# Designing a nanobody against an Asgard CRM domain-containing protein

The target is a CRM domain-containing protein from the Asgard group.

Target sequence: MKNDKDSVRIKITWQEPALMQIGKGGVSANIIEEAKRLLKKHQYMKVRILRSALGDSTKGDLLSSLCQKTGAKLDGFRGNTAVIYKTRQMQAFQ

Starting nanobody, numbered sequentially along the chain: QVQLVESGGGLVQPGGSLRLSCAASGFDIDFYTLAWFRQAPGKEREGVSWLEGWNDRTTYVDSVKDRFTISRHNANNTVYLQMNMLKPEDTAIYYCAASDADGSDYGESDFLYWGQGTQVTVSS

Predicted complex (target, then binder):
Amino acid sequence: MKNDKDSVRIKITWQEPALMQIGKGGVSANIIEEAKRLLKKHQYMKVRILRSALGDSTKGDLLSSLCQKTGAKLDGFRGNTAVIYKTRQMQAFQ
Amino acid sequence: QVQLVESGGGLVQPGGSLRLSCAASGFDIDFYTLAWFRQAPGKEREGVSWLEGWNDRTTYVDSVKDRFTISRHNANNTVYLQMNMLKPEDTAIYYCAASDADGSDYGESDFLYWGQGTQVTVSS
Repeated sequence: MKNDKDSVRIKITWQEPALMQIGKGGVSANIIEEAKRLLKKHQYMKVRILRSALGDSTKGDLLSSLCQKTGAKLDGFRGNTAVIYKTRQMQAFQ
Repeated sequence: QVQLVESGGGLVQPGGSLRLSCAASGFDIDFYTLAWFRQAPGKEREGVSWLEGWNDRTTYVDSVKDRFTISRHNANNTVYLQMNMLKPEDTAIYYCAASDADGSDYGESDFLYWGQGTQVTVSS
């Protein structure tokens, strides 16, 4: 685990509704920019991955791409949802 | 393409040790659950140990707890199973597997990628 994440915030984030969904276009430029905006505001968010986002891919590969392109880290995934985070400290390193 | 390649199996006496390796390519193990399964002659394949790649959380079945240790090396995308205090009942083909599921039963059907297996034989 990276030292930055807040276990209380993570627990709350898993209990809240997803702030975005990834669908047919997958990890598109628009999805990346929206994810960056939400991470800047909330630092922690749940994302829902619709079946249509996967195509021939896996959730693991999709989330790897999303995290690489946004600078976020993965907390985990449950079914078709995942929690990613980018703390203020992580954003200062950009 | 995606590949899991196991190595390190062999013949060992009861009480002995072996270390299995699973080299992964074609995906980043940080985003998957890695597992070791085993299949003894005449039995169904069963899970043995699990490691969540994103947080290094590990889980073991009771029969191997405190004897087996699952681990990984980030730099070479490789998962290991250290097996100590081996017993004849540990004799099986051991398989490395990967899943993009978490937080649920880590049953065989949840795993997407499989190696071909490596034989471990424990006999006096």

All structures and binding outcomes described here are computed, and none is measured.

## Mutant 1

Problem: The starting nanobody, our first working design, receives F31G in CDR1 and L112N in CDR3. What is the predicted effect?

Solution: It is negative. In the working design, binder Phe31 lies against the target's helix residues Gly60, Leu63, Ser64 and Cys67 and its strand residue Leu74, while binder Leu112 rests on target Thr58. The mutant has no reliable modelled pose. Losing the ring probably empties a largely nonpolar patch, though the polar Asn112 may also contribute.

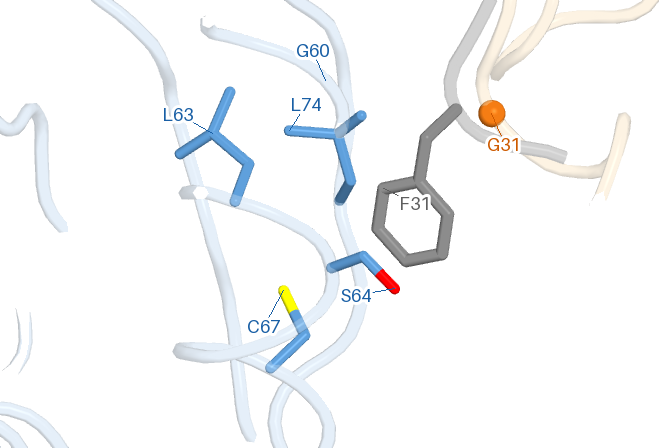
F31G, overlaid on the earlier pose, near target Gly60, Leu63, Ser64, Cys67 and Leu74, with the old side chain gray, the new one orange and target residues blue. These views use one predicted model apiece and draw its polar contacts as dashes; the text counts only contacts that most of the models share.

## Mutant 2

Problem: How does the nanobody fare with F27N in CDR1 and A101V in CDR3?

Solution: It underperforms in silico. Binder Phe27 only grazes target Asp61, and binder Ala101 only grazes target Phe77, yet the model cannot place the mutant with confidence. Such light contacts do not explain the result. Phe27 may support its own loop, or branched valine may crowd the interface.

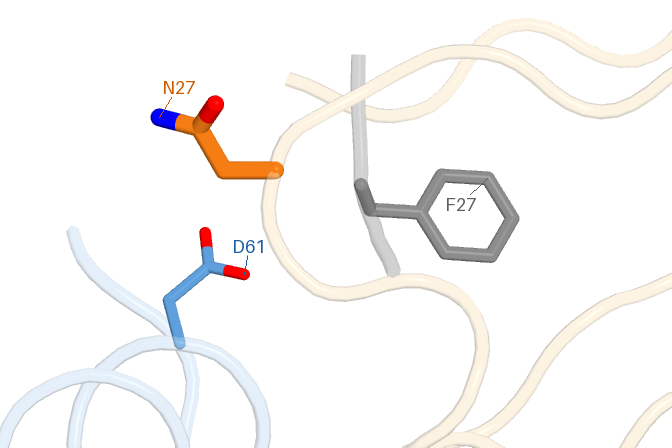
F27N, overlaid on the earlier pose, near target Asp61.

## Mutant 3

Problem: What follows from two CDR3 substitutions, D100K and Y113F?

Solution: Predicted affinity is lower. Binder Asp100 sits against target Thr58 and Lys59 and hydrogen-bonds to the Lys59 backbone, while binder Tyr113 just brushes Thr58. No dependable pose emerges for the mutant. Lys59 begins a helix, where exposed backbone NH groups typically welcome a carboxylate, so lysine at binder position 100 is the likelier cause.

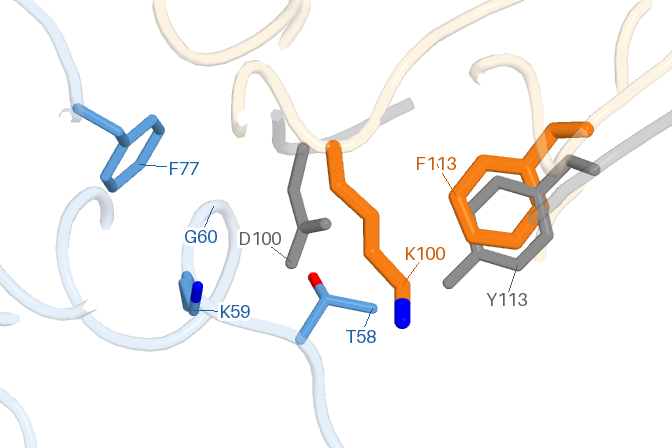
D100K and Y113F with target Thr58, Lys59, Gly60 and Phe77.

## Mutant 4

Problem: Is binding more or less likely with F31Y, D100T and Y113F together?

Solution: By the model, this mutant is less likely to bind. Its placement is uncertain, so its contacts cannot be read. Tyr31 adds a hydroxyl to the binder ring that covers the target's helix and Leu74, and Thr100 removes the charge beside the target's Lys59 backbone. Either could be costly, and the change at binder position 113, at the edge of target Thr58, is not tested alone.

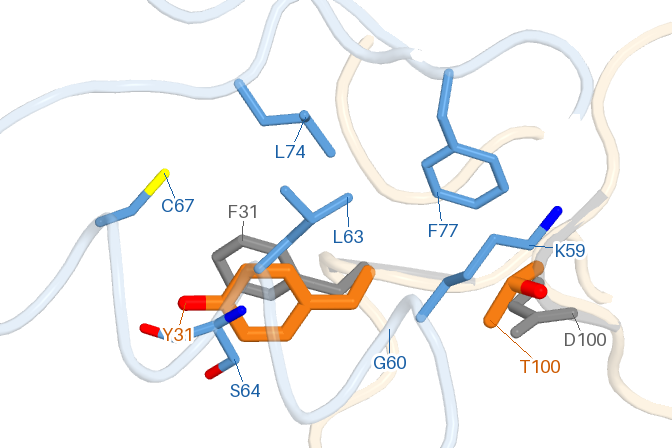
F31Y and D100T, overlaid on the earlier pose, with target Lys59, Gly60, Leu63, Ser64, Cys67, Leu74 and Phe77.

## Mutant 5

Problem: CDR1 receives F27A and Y32D. What does the model predict?

Solution: The predicted effect is negative. Binder Tyr32 hydrogen-bonds to target Thr58 and Asp61 and lies over Gly60, whereas the mutant finds no convincing pose. Aspartate is probably too short to keep those bonds, and it brings a negative charge toward Asp61. Losing binder Phe27, which skims Asp61, may add to the cost.

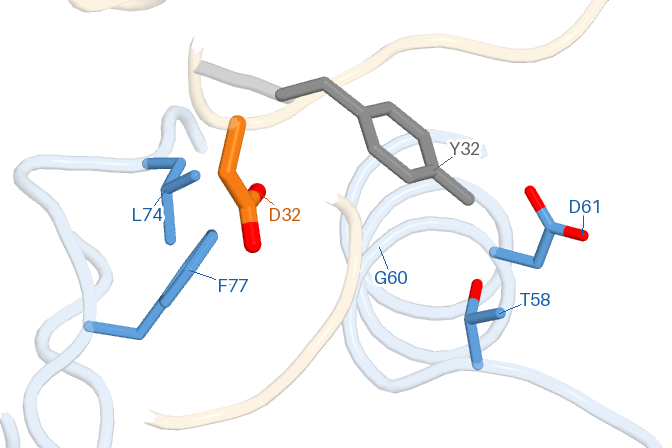
Y32D, overlaid on the earlier pose, with target Thr58, Gly60, Asp61, Leu74 and Phe77.

## Mutant 6

Problem: How do D30G in CDR1 and S99A in CDR3 affect the design?

Solution: The mutant outperforms the working design in silico. Neither original residue has a lasting target contact. Binder Gly30 now lightly touches target Leu74, Ala99 still has no stable partner, and binder Asp100 gains a hydrogen bond to the target's Gly60 backbone. The substitutions may let the neighboring Phe31 and Asp100 settle better, though neither can take the credit alone. Both carry forward into the new working design.

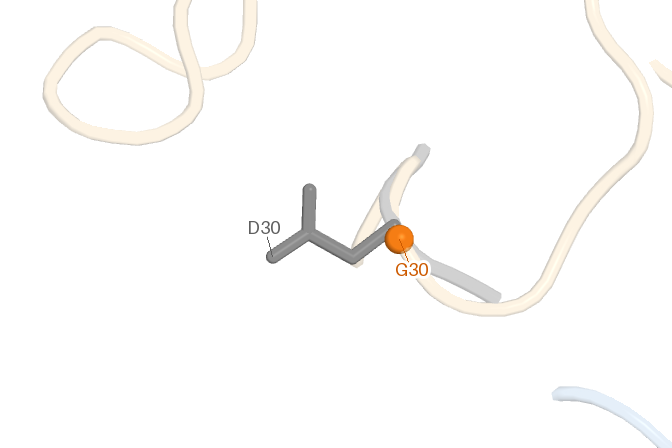
D30G, with no target residue close enough to be drawn.

## Mutant 7

Problem: What is the predicted effect of L112A alone, in CDR3?

Solution: Predicted affinity drops. In the updated working design, binder Leu112 makes only light contact with target Thr58, and Ala112 does not keep even that. This suggests that a side chain long enough to reach the threonine is useful, although leucine may also help shape the loop.

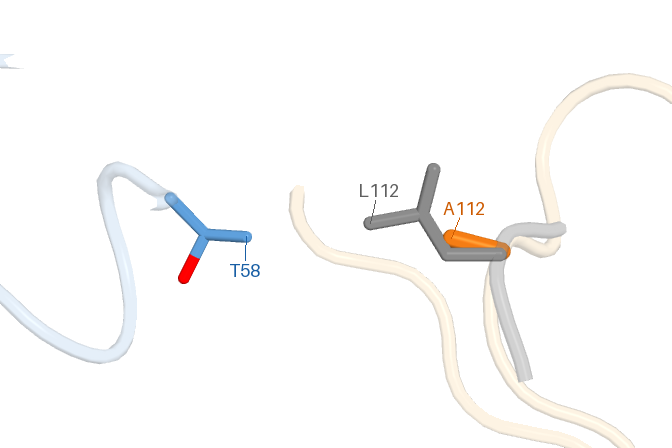
L112A near target Thr58.

## Mutant 8

Problem: What happens with L112P at the same position?

Solution: The mutant is much less likely to bind, by the model. The light touch of binder Leu112 on target Thr58 gives way to a complex that cannot be modelled with confidence. Proline shortens the side chain, as alanine does, but also restricts the backbone and removes its NH. A distorted CDR3 could explain the larger penalty.

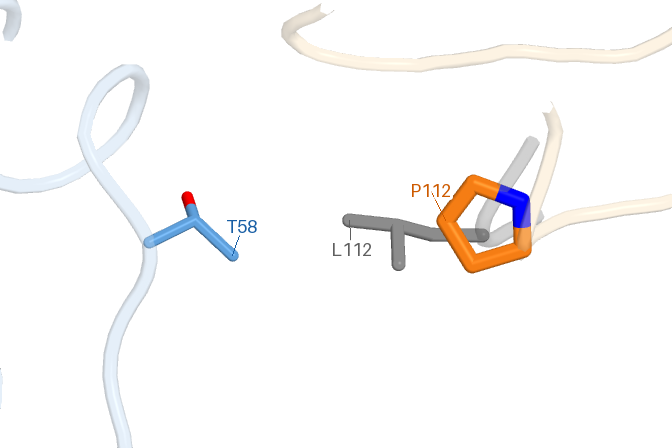
L112P near target Thr58.

## Mutant 9

Problem: Each CDR receives one substitution: T33I, R57T and L112K. How does this mutant compare?

Solution: Predicted affinity is higher. Binder Lys112 rests against target Thr58 more fully than leucine does, plausibly through its long, flexible carbon chain. Binder positions 33 and 57 have no persistent target contact before or after. Elsewhere, the backbone of binder Ala101 gains a hydrogen bond to target Lys59, while binder Trp54 stops packing on target Asp75. The gain belongs to the three substitutions as a group, and all join the working design.

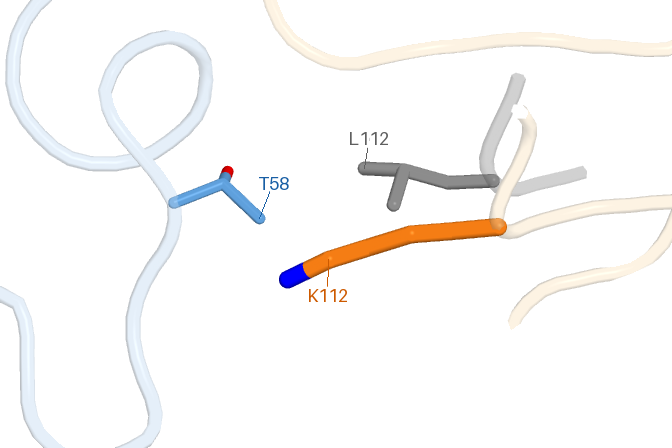
L112K near target Thr58.

## Mutant 10

Problem: What results from W54M in CDR2 with D100W and A101Q in CDR3?

Solution: The predicted effect is strongly negative. In the working design, binder Trp54 covers the target strand at Leu74, Gly76 and Phe77. Binder Asp100 bonds to the target's Lys59 and Gly60 backbone, and binder Ala101 bonds to Lys59 and fits against Phe77. The mutant yields no trustworthy pose. Methionine lacks the broad, flat ring, while tryptophan and glutamine add bulk where small residues fit, so any of the three could be responsible.

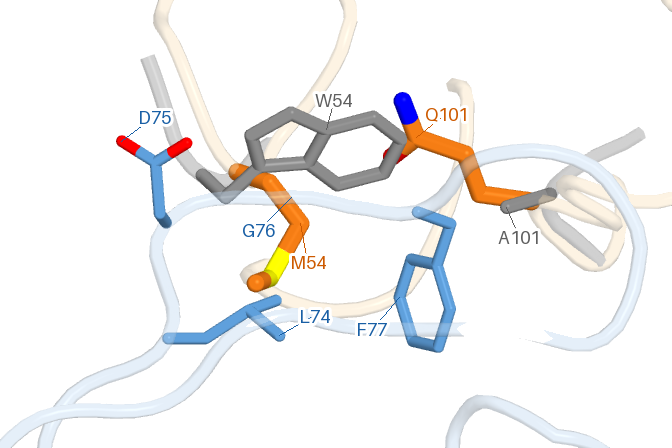
W54M and A101Q, overlaid on the earlier pose, with target Leu74, Asp75, Gly76 and Phe77.

## Mutant 11

Problem: A99S and K112L restore two starting residues in CDR3, alongside D102E. What is the outcome?

Solution: The mutant underperforms in silico. Binder Asp102, which starts out against target Phe77 and bonded to the Arg78 backbone, by now only grazes Lys59. The longer Glu102 packs on target Phe77 and Arg78 and bonds to the backbone of Arg78 and Gly79, and binder Trp54 gains a bond to the target's Asp75 backbone.

However, binder Asp100 loses its bond to target Gly60, and binder Ala101 loses both its bond to Lys59 and its packing on Phe77. Binder Leu112 only skims Thr58, and Ser99 has no stable contact. The hold on the start of the helix appears to matter more than the new bonds.

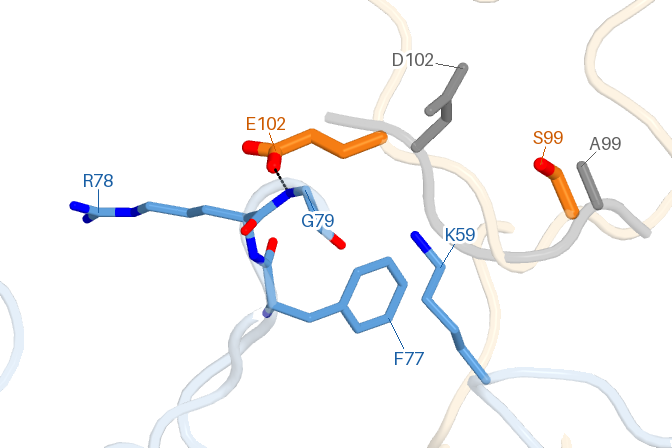
D102E and A99S with target Lys59, Phe77, Arg78 and Gly79.

## Mutant 12

Problem: How does D102S alone change the prediction?

Solution: The nanobody becomes more likely to bind, by the model. Binder Ser102 brushes target Lys59 just as aspartate does, so the contacts do not explain the gain. A small, neutral side chain may be easier to accommodate here than an acidic one, which would also fit the result with glutamate. D102S enters the working design.

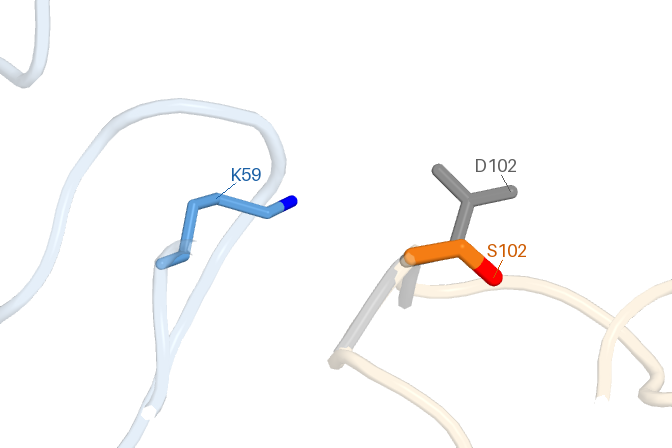
D102S near target Lys59.

## Mutant 13

Problem: Further along CDR3, what does D105T do?

Solution: Predicted affinity is essentially unchanged. Neither aspartate nor threonine at binder position 105 makes a lasting contact with the target, so this charge seems dispensable. The substitution is not kept.

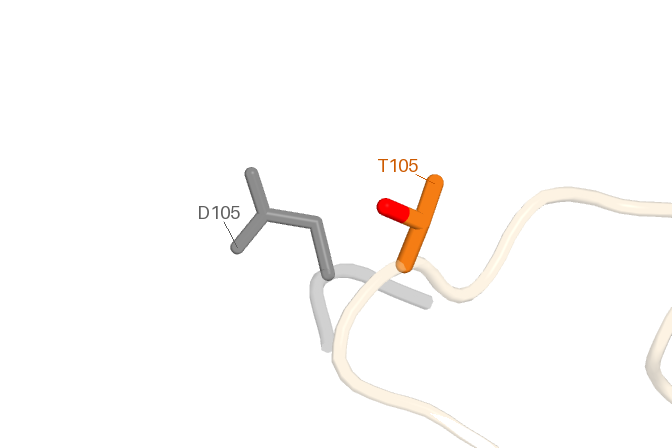
D105T, with no target residue close enough to be drawn.

## Mutant 14

Problem: S104R puts a large, positive side chain into CDR3. What is the predicted effect?

Solution: It is about neutral. Binder Ser104 has no regular partner on the target, and Arg104 finds none despite its reach. The side chain probably faces solvent. The working design keeps serine.

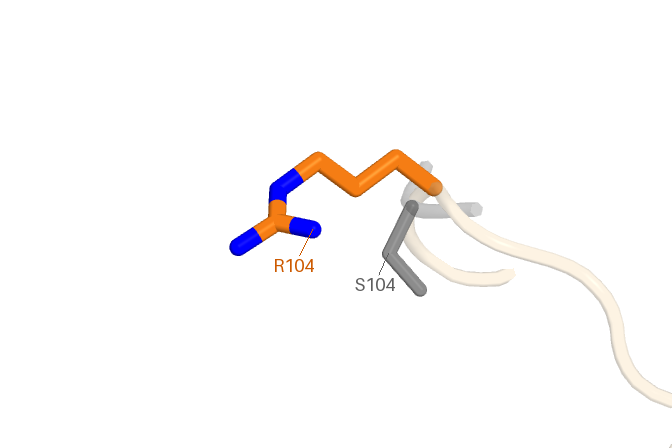
S104R, with no target residue close enough to be drawn.

## Mutant 15

Problem: How does D105T fare when paired with D110E, also in CDR3?

Solution: The mutant performs about as well as the working design in silico. Neither binder position engages the target consistently, before or after. Glutamate preserves the charge at position 110 and adds just one methylene group, a mild change away from the interface. Neither substitution carries forward.

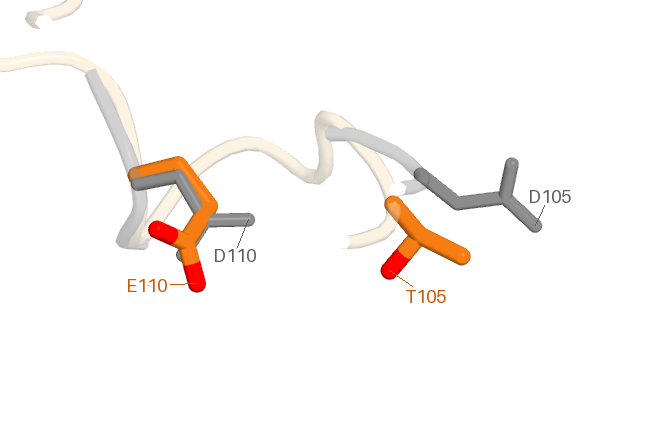
D105T and D110E, with no target residue close enough to be drawn.

## Mutant 16

Problem: What follows from F31L in CDR1 and A101E in CDR3?

Solution: Predicted affinity is far lower, and the binding pose becomes uncertain. Leucine is hydrophobic but may not reproduce the spread of binder Phe31 over target Gly60, Leu63, Ser64, Cys67 and Leu74. Glutamate puts bulk and charge where binder Ala101 meets target Phe77, possibly disturbing its backbone bond to Lys59. Their separate effects are unknown.

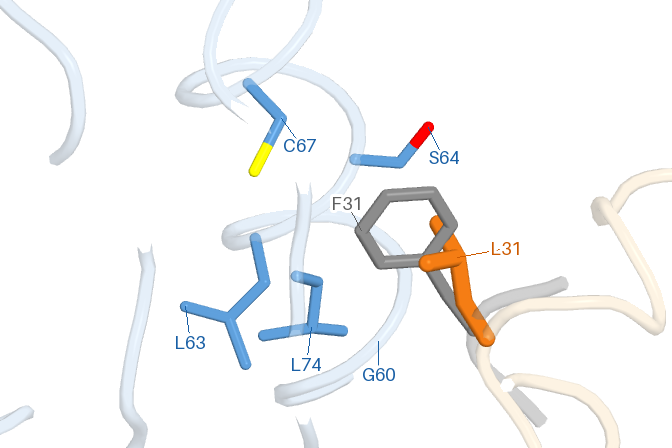
F31L with target Gly60, Leu63, Ser64, Cys67 and Leu74.

## Mutant 17

Problem: Three binder aspartates are replaced through D28T, D100L and D110S. How does the design respond?

Solution: It underperforms by a wide margin in silico, and the model settles on no clear pose. Binder Asp28 only brushes target Ser64, and Asp110 has no stable contact. That leaves D100L as the main suspect, since leucine's side chain cannot accept the hydrogen bonds that Asp100 forms with the target's Lys59 and Gly60 backbone.

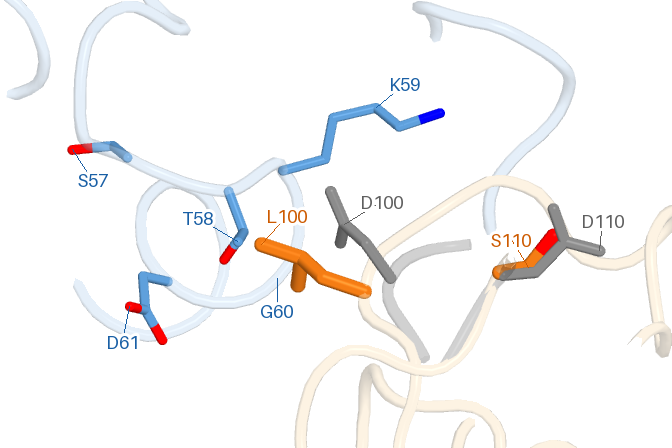
D100L and D110S, overlaid on the earlier pose, with target Ser57, Thr58, Lys59, Gly60 and Asp61.

## Mutant 18

Problem: What does D100R do on its own?

Solution: It makes the nanobody far less likely to bind, by the model. Binder Asp100 packs on target Thr58 and Lys59 and bonds to the Lys59 and Gly60 backbone, but with arginine no credible pose remains. Here the loss traces to one position. A need for a compact, negative hydrogen-bond acceptor would explain this result and fit the mutants carrying lysine, threonine, tryptophan or leucine there.

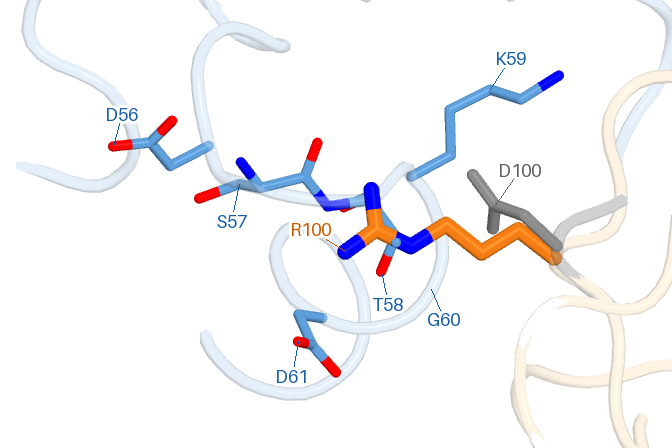
D100R, overlaid on the earlier pose, with target Asp56, Ser57, Thr58, Lys59, Gly60 and Asp61.

## The final design

The best design overall is mutant 12, which carries D30G, T33I, R57T, S99A, D102S and L112K. Its predicted affinity is far higher than that of the starting nanobody, and its interface is modelled with confidence.

Final sequence: QVQLVESGGGLVQPGGSLRLSCAASGFDIGFYILAWFRQAPGKEREGVSWLEGWNDTTTYVDSVKDRFTISRHNANNTVYLQMNMLKPEDTAIYYCAAADASGSDYGESDFKYWGQGTQVTVSS

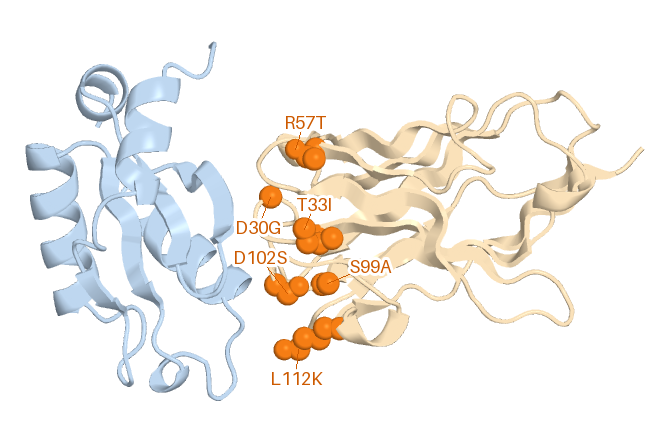
The final complex, with the target pale blue, the binder pale orange and side chains that differ from the start shown as orange spheres.

## What this target wants from a binder

The predictions favor a firm hold on the start of the target's helix. Binder Asp100 supplies a short, acidic side chain for the Lys59 and Gly60 backbone, while the small Ala101 bonds to Lys59 through its own backbone and packs on Phe77. A long side chain at binder position 112, lysine in the best design, reaches target Thr58, and small, neutral serine is preferred to aspartate at binder position 102.

Three aromatic binder residues complete the modelled interface. Phe31 covers the patch between the target's helix and Leu74, Tyr32 bonds to Thr58 and Asp61, and Trp54 lies along the strand at Leu74, Gly76 and Phe77. The predictions favor keeping all three, although each is replaced only in combination with other substitutions.

The model disfavors arginine at binder position 100 and alanine or proline at 112. With less certainty, it also disfavors other replacements of Asp100, larger residues at 101, loss of Phe27, and bonds to target Arg78 and Gly79 gained at the expense of those to the helix. The substitutions tested at binder positions 104 and 105, and glutamate at 110, make little predicted difference.